Student: The target is a glutaredoxin family protein from a Chloroflexota bacterium.

Target sequence: MALQPHPGTLLLYRRTDCTLCDEARILVQAALEQRVLRGESAVSVREVDVASDAELERRFGASVPVLSIDGMELGLAVSGRQIQAFLDRALGRAV

Starting nanobody: QVQLQESGGGLVQAGGSLRLTCALSERIDDLPILGWFRQPPGKEREFVASLRVSTGITHYTDSVKGRFTISRDNAENTLYLQMNSLKTEDTAVYYCAAVILNRGGDWVVRRYWGQGTQVTVSS

A model of the two together, with the target as the first chain:
Amino acid sequence: MALQPHPGTLLLYRRTDCTLCDEARILVQAALEQRVLRGESAVSVREVDVASDAELERRFGASVPVLSIDGMELGLAVSGRQIQAFLDRALGRAV
Amino acid sequence: QVQLQESGGGLVQAGGSLRLTCALSERIDDLPILGWFRQPPGKEREFVASLRVSTGITHYTDSVKGRFTISRDNAENTLYLQMNSLKTEDTAVYYCAAVILNRGGDWVVRRYWGQGTQVTVSS
């Protein structure tokens, strides 16, 4: 069973040995660093291996890397543009 | 915990130059982003400039582009803001900032501030 995140915690669903997941981590980190510089003082991220839970594997396994925060999700989070647009929507800084 | 100390502020005539210095307690090479902010009299703190350490990419607010330059000296563990062609509207307390990535099971991206240095530009 997946742990319920604290509000404002960004989840990155991933696999071990997943190049796209590693690239997503780098892009998410860079985006959050820039946003924290200009905005709120901190953002937390939890990485979750989908193999750790059969329900996560069923739900996200074909879509990793997946970003999730506050009930919003972005599957196949593989581009900086997708990730930035998702964070803008989820964290409220796009407008 | 990271500590940042600004220096180099002062009184300068419009058109003049100053260089601000920020000494850091953490190695610059270990930090993802460094920046400068300012707080003009009666206004909120606003972004001035940033430097992404791994790439050297910089960003500036529009009102300072072409006049201000953010830079660093890894050997001295120091961040700089070179301010040229100063205007009275540049009068503010200037703050250096660092973004830190704290790793553990979860990772946290967090920003830290210095105490500020006053810059006053007279006409």

Every structure here, and every gain, loss or lack of change, is a computational estimate rather than a measurement.

Numbering sequentially along each chain, what do the binder edits N102L and D106E do?

Tutor: Predicted affinity increases, and this variant becomes the current lead. Both edits lie in CDR3. The longer E106 keeps the salt bridge to target R46 and also lies against target S44 and V45, while position 102 has no stable contact before or after. Binder W107 and V108 gain contacts, although some hydrogen bonds elsewhere disappear. Glutamate's reach may explain the gain, but the edits are not tested separately.

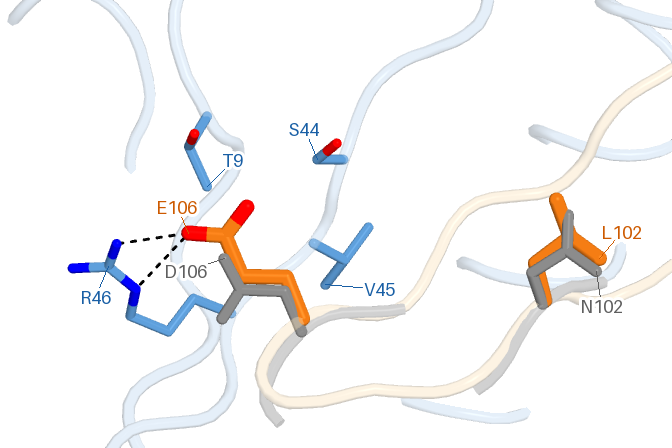
D106E and N102L with target T9, S44, V45 and R46, showing old side chains in gray, new ones in orange and target residues in blue. Each close-up shows one of several predicted models, with close polar atoms joined by dashes; only those that persist from model to model count as bonds in the text.

Student: What about V108E, also in CDR3?

Tutor: It scores below the current lead. Glutamate still touches target A42 and S44, even adding a hydrogen bond to S44, but binder E106 loses its contact with that serine. The new bond may not repay the cost of partly burying a charge near another acidic side chain.

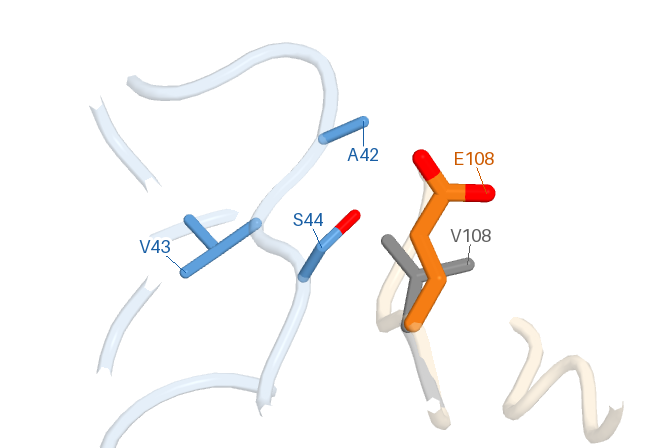
V108E beside target A42, V43 and S44.

Student: How does I33V fare together with S50R and R111N?

Tutor: Predicted affinity decreases sharply. In CDR1, I33 rests against E33, Q34 and L37 on a target helix, whereas valine reaches only E33. In CDR2, R50 merely grazes the target, much as serine does. In CDR3, N111 touches target V36 but gives up arginine's packing and backbone hydrogen bond with target L37. Thinner coverage of L37 is a plausible cause, though no single edit can be blamed.

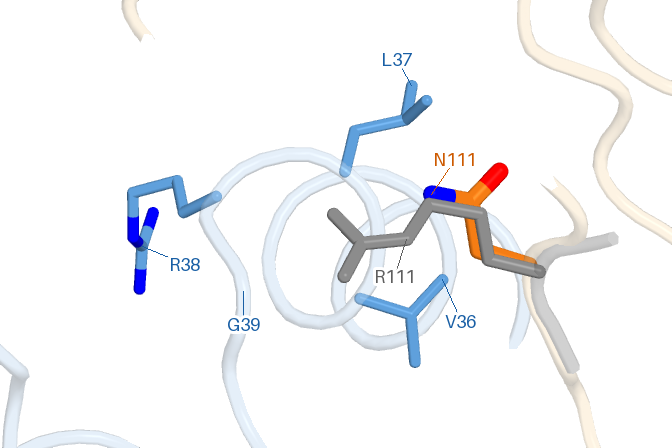
R111N with target V36, L37, R38 and G39.

Student: And V108G, V109G and R110Y, side by side in CDR3?

Tutor: This variant scores far below the current lead. The glycines give up the packing of V108 against target A42 and S44, and of V109 against target L32, E33 and V36. Y110 contacts target V36 and hydrogen bonds to its backbone, but the binder shifts, and its P32, F37 and V99 lose contacts with the helix. Removing the valines probably costs both nonpolar surface and loop stiffness.

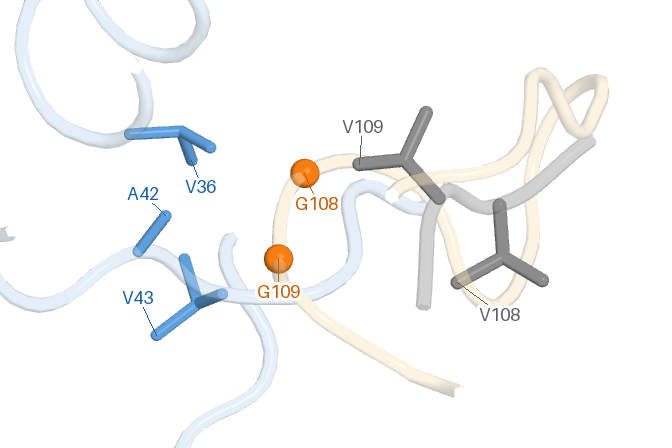
V109G and V108G with target V36, A42 and V43, the old binder laid onto the new pose.

Student: What happens with R52L and V108A?

Tutor: Predicted affinity decreases. R52 in CDR2 forms a salt bridge with target E33, which leucine cannot do; it only brushes target Q34. Alanine at 108 likewise trades valine's packing for faint contact with target V43 and S44. Either loss could account for the result.

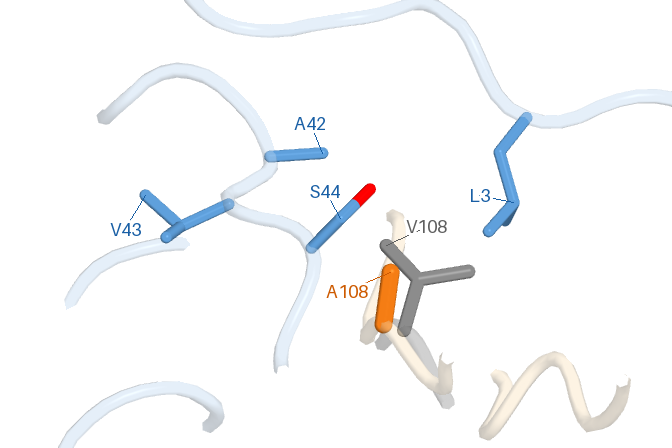
V108A with target L3, A42, V43 and S44.

Student: Suppose R52L comes with R110H instead.

Tutor: That pair falls far below the current lead. The variant has no reliably predicted placement, so its contacts cannot be read. Leucine again rules out the bridge to target E33, but R110 only skims target V36 and A42, so the old contacts do not explain the size of the drop.

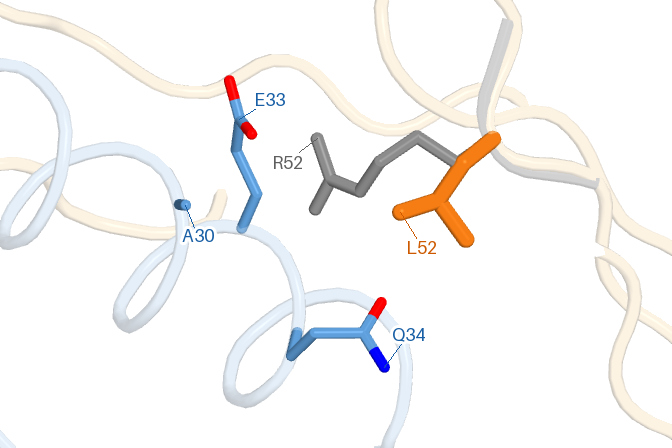
R52L with target A30, E33 and Q34, the variant laid onto the earlier design's pose.

Student: What comes of P32Q with R110Y?

Tutor: A large decrease in predicted affinity. In the current lead, P32 of CDR1 sits against target E33, but the variant's position is too uncertain to say what either new residue does. The effects of the two edits cannot be separated.

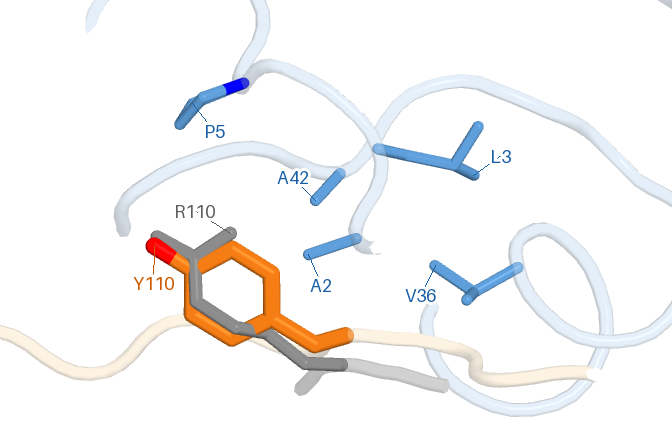
R110Y with target A2, L3, P5, V36 and A42.

Student: And P32R on its own?

Tutor: It scores above the current lead and takes its place. Arginine keeps the contact with target E33 and adds a salt bridge to it, although binder L101 loses touch with target Q29. This edit stands alone, so it earns the credit. The likely reason is that the acidic E33 can accept another positive partner alongside binder R52.

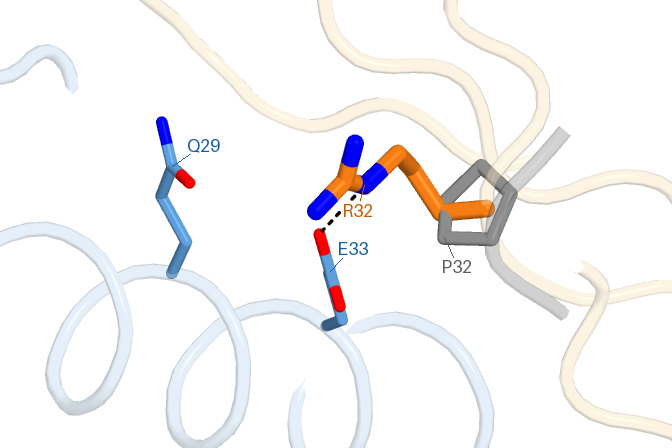
P32R beside target Q29 and E33.

Student: What do I33F, V99S and R111W do together?

Tutor: Predicted affinity decreases steeply, and no trustworthy arrangement of the complex emerges. In the current lead, I33 and the CDR3 residue V99 both lie against target E33 and L37, and R111 also contacts L37. Adding bulky rings and a small polar residue around that leucine may spoil the fit, but this is only an inference.

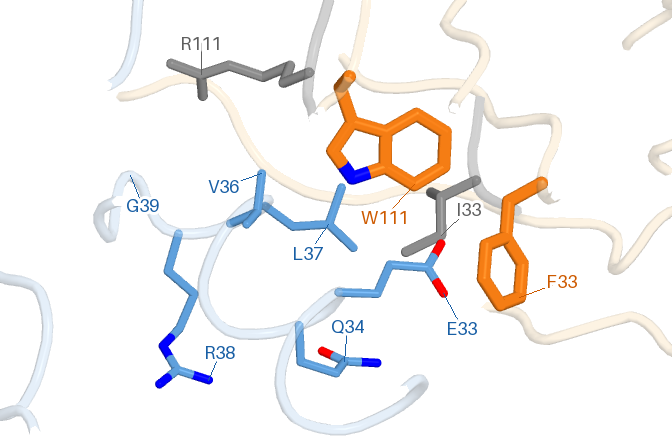
R111W and I33F with target E33, Q34, V36, L37, R38 and G39.

Student: How about E106S with R110L?

Tutor: The variant scores below the current lead. Serine hydrogen bonds to target S44 and still touches target R46, but the salt bridge is gone. L110 makes only glancing contact where arginine rests against target A42. New contacts with target V36 elsewhere apparently do not compensate, and the missing charge pair is a reasonable suspect.

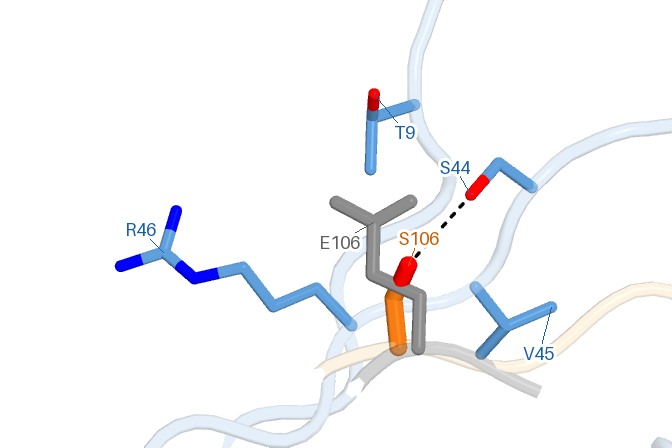
E106S with target T9, S44, V45 and R46.

Student: What does R111W do alone?

Tutor: It lands far below the current lead. Tryptophan still touches target L37, and its hydrogen bond goes to the backbone of target V36 instead of L37. However, binder F37 in the framework loses L37, and binder V99 loses both target E33 and L37. The large ring seems to pry its neighbors off the helix, which shows why contacts beyond the edited residue matter.

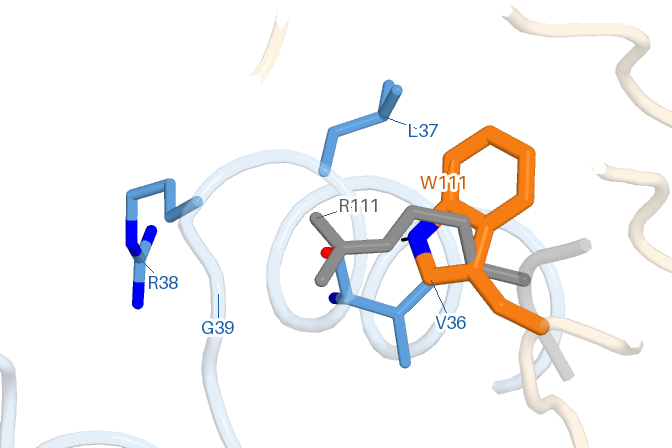
R111W with target V36, L37, R38 and G39.

Student: What about L102I, R110K and R111A?

Tutor: Predicted affinity increases, and all three edits pass into the current lead. Position 102 still has no lasting contact, and K110 only brushes target V36 and A42. A111 gives up arginine's interactions with target L37 and settles against V36. Binder V109 loses V36, but binder V99 gains it, V108 reaches target V43, and R32 hydrogen bonds to target Q29. A smaller residue at 111 may let the rest seat better, though this variant does not isolate it.

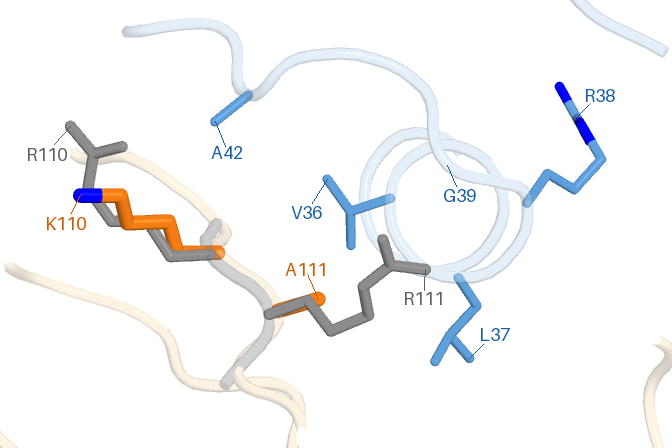
R111A and R110K with target V36, L37, R38, G39 and A42.

Student: How does I33A with G105R compare?

Tutor: It scores far below the current lead. A33 keeps target L37 but loses target E33. In CDR3, R105 brings a positive charge close to target R46, and binder E106 loses contact with target S44 and V45. Reduced packing and charge repulsion could both contribute.

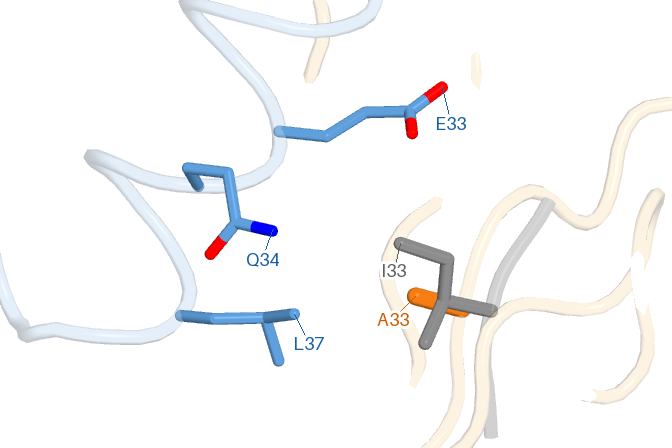
I33A with target E33, Q34 and L37.

Student: And D30S, in CDR1?

Tutor: Predicted affinity is essentially unchanged, so the current lead stays. Neither aspartate nor serine has a steady contact with the target, which fits the lack of effect.

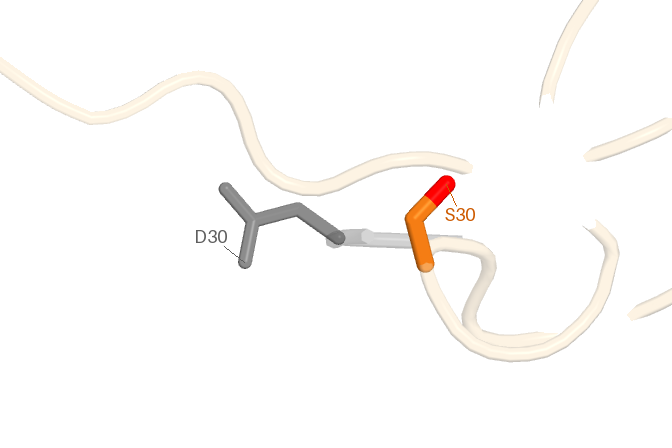
D30S, with no target residue close enough to be drawn.

Student: What happens with G105Y?

Tutor: It scores about level with the current lead and is not kept. Tyrosine lies against target R46, where glycine only grazes target V45 and R46. There appears to be room for a large neutral side chain, but an extra contact need not bring a gain.

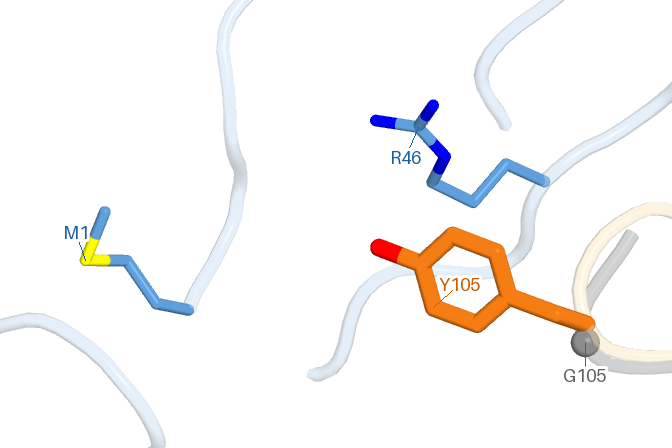
G105Y with target M1 and R46.

Student: What does V108I do?

Tutor: Predicted affinity holds steady, and valine stays. Isoleucine touches the same target residues, A42, V43 and S44, suggesting that either branched nonpolar side chain suits this loop of the target.

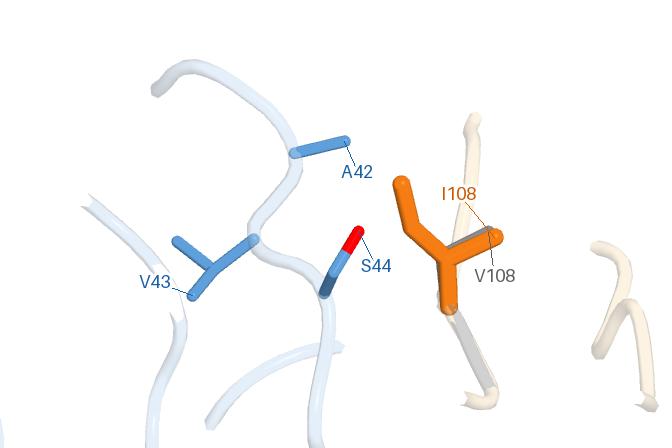
V108I beside target A42, V43 and S44.

Student: How about I102L with A111I?

Tutor: The variant roughly ties with the current lead, which is retained. Position 102 remains without a stable contact, while I111 keeps target V36 and adds L37. Position 111 therefore seems to tolerate more bulk than alanine, at least in aliphatic form.

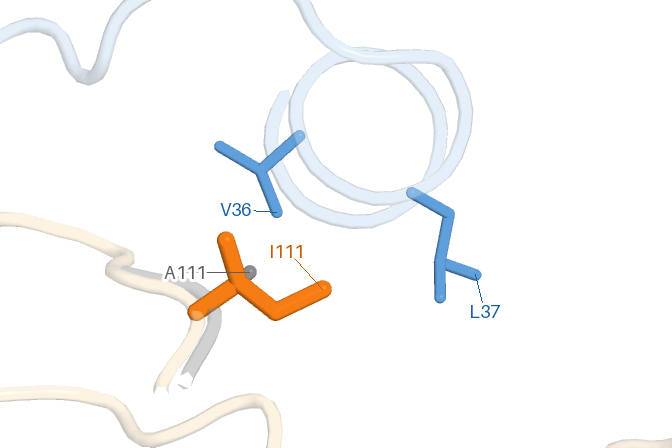
A111I beside target V36 and L37.

Student: And I33L with E106S?

Tutor: Predicted affinity decreases. Leucine only skims target Q34 and L37, whereas isoleucine fits against target E33 and L37, so the position of the branch may matter. S106 touches target R46 but loses the salt bridge and the contacts with target S44 and V45. Either edit could be responsible.

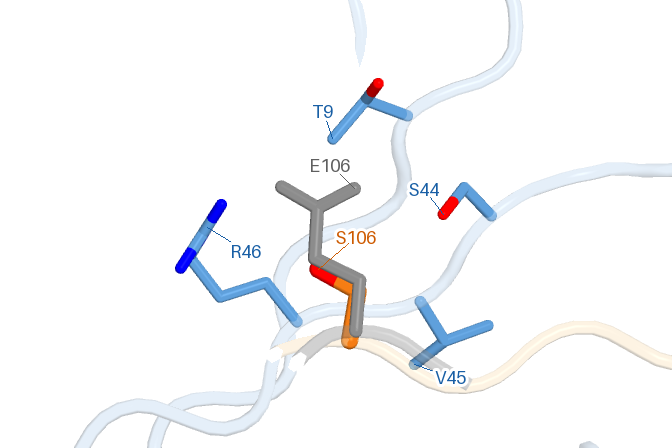
E106S with target T9, S44, V45 and R46.

Student: Which design is best overall?

Tutor: The current lead, which scores far above the starting nanobody. Relative to the start, it carries P32R, N102I, D106E, R110K and R111A.

Final sequence: QVQLQESGGGLVQAGGSLRLTCALSERIDDLRILGWFRQPPGKEREFVASLRVSTGITHYTDSVKGRFTISRDNAENTLYLQMNSLKTEDTAVYYCAAVILIRGGEWVVKAYWGQGTQVTVSS

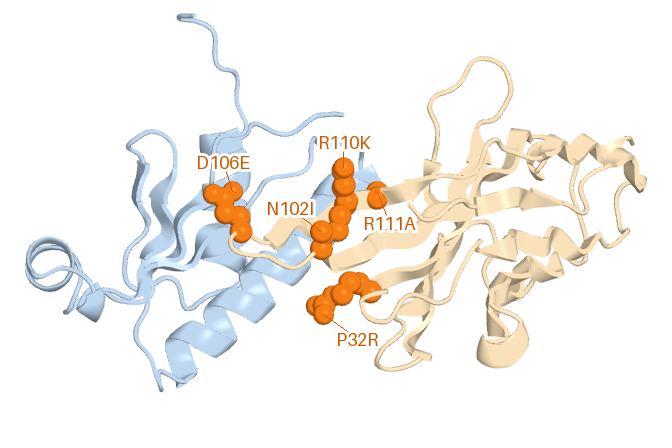
The whole final complex, with the target pale blue, the binder pale orange and the side chains that differ from the start as orange spheres.

Student: What does this target want from a binder?

Tutor: The predictions favor nonpolar packing flanked by complementary charges. On the target helix, E33 pairs with arginines at binder positions 32 and 52. Binder I33, F37, V99, V109 and A111 together cover target L32, V36 and L37. Isoleucine looks preferable at 33, although every replacement there comes with other edits, and alanine or isoleucine suits 111.

Along the target's loop and strand, the predictions favor valine or isoleucine at binder 108 and glutamate at 106, facing target R46. Between them, binder W107 lies against target Q29, L32 and V45, pairs backbones with V45 and hydrogen bonds to target E47, though no variant tests its replacement.

They disfavor tryptophan at binder 111 and glutamate at 108. Less certainly, because those edits come in combinations, they also disfavor shrinking the valines at 99, 108 and 109, removing the salt bridges, and placing a positive charge at 105 beside target R46.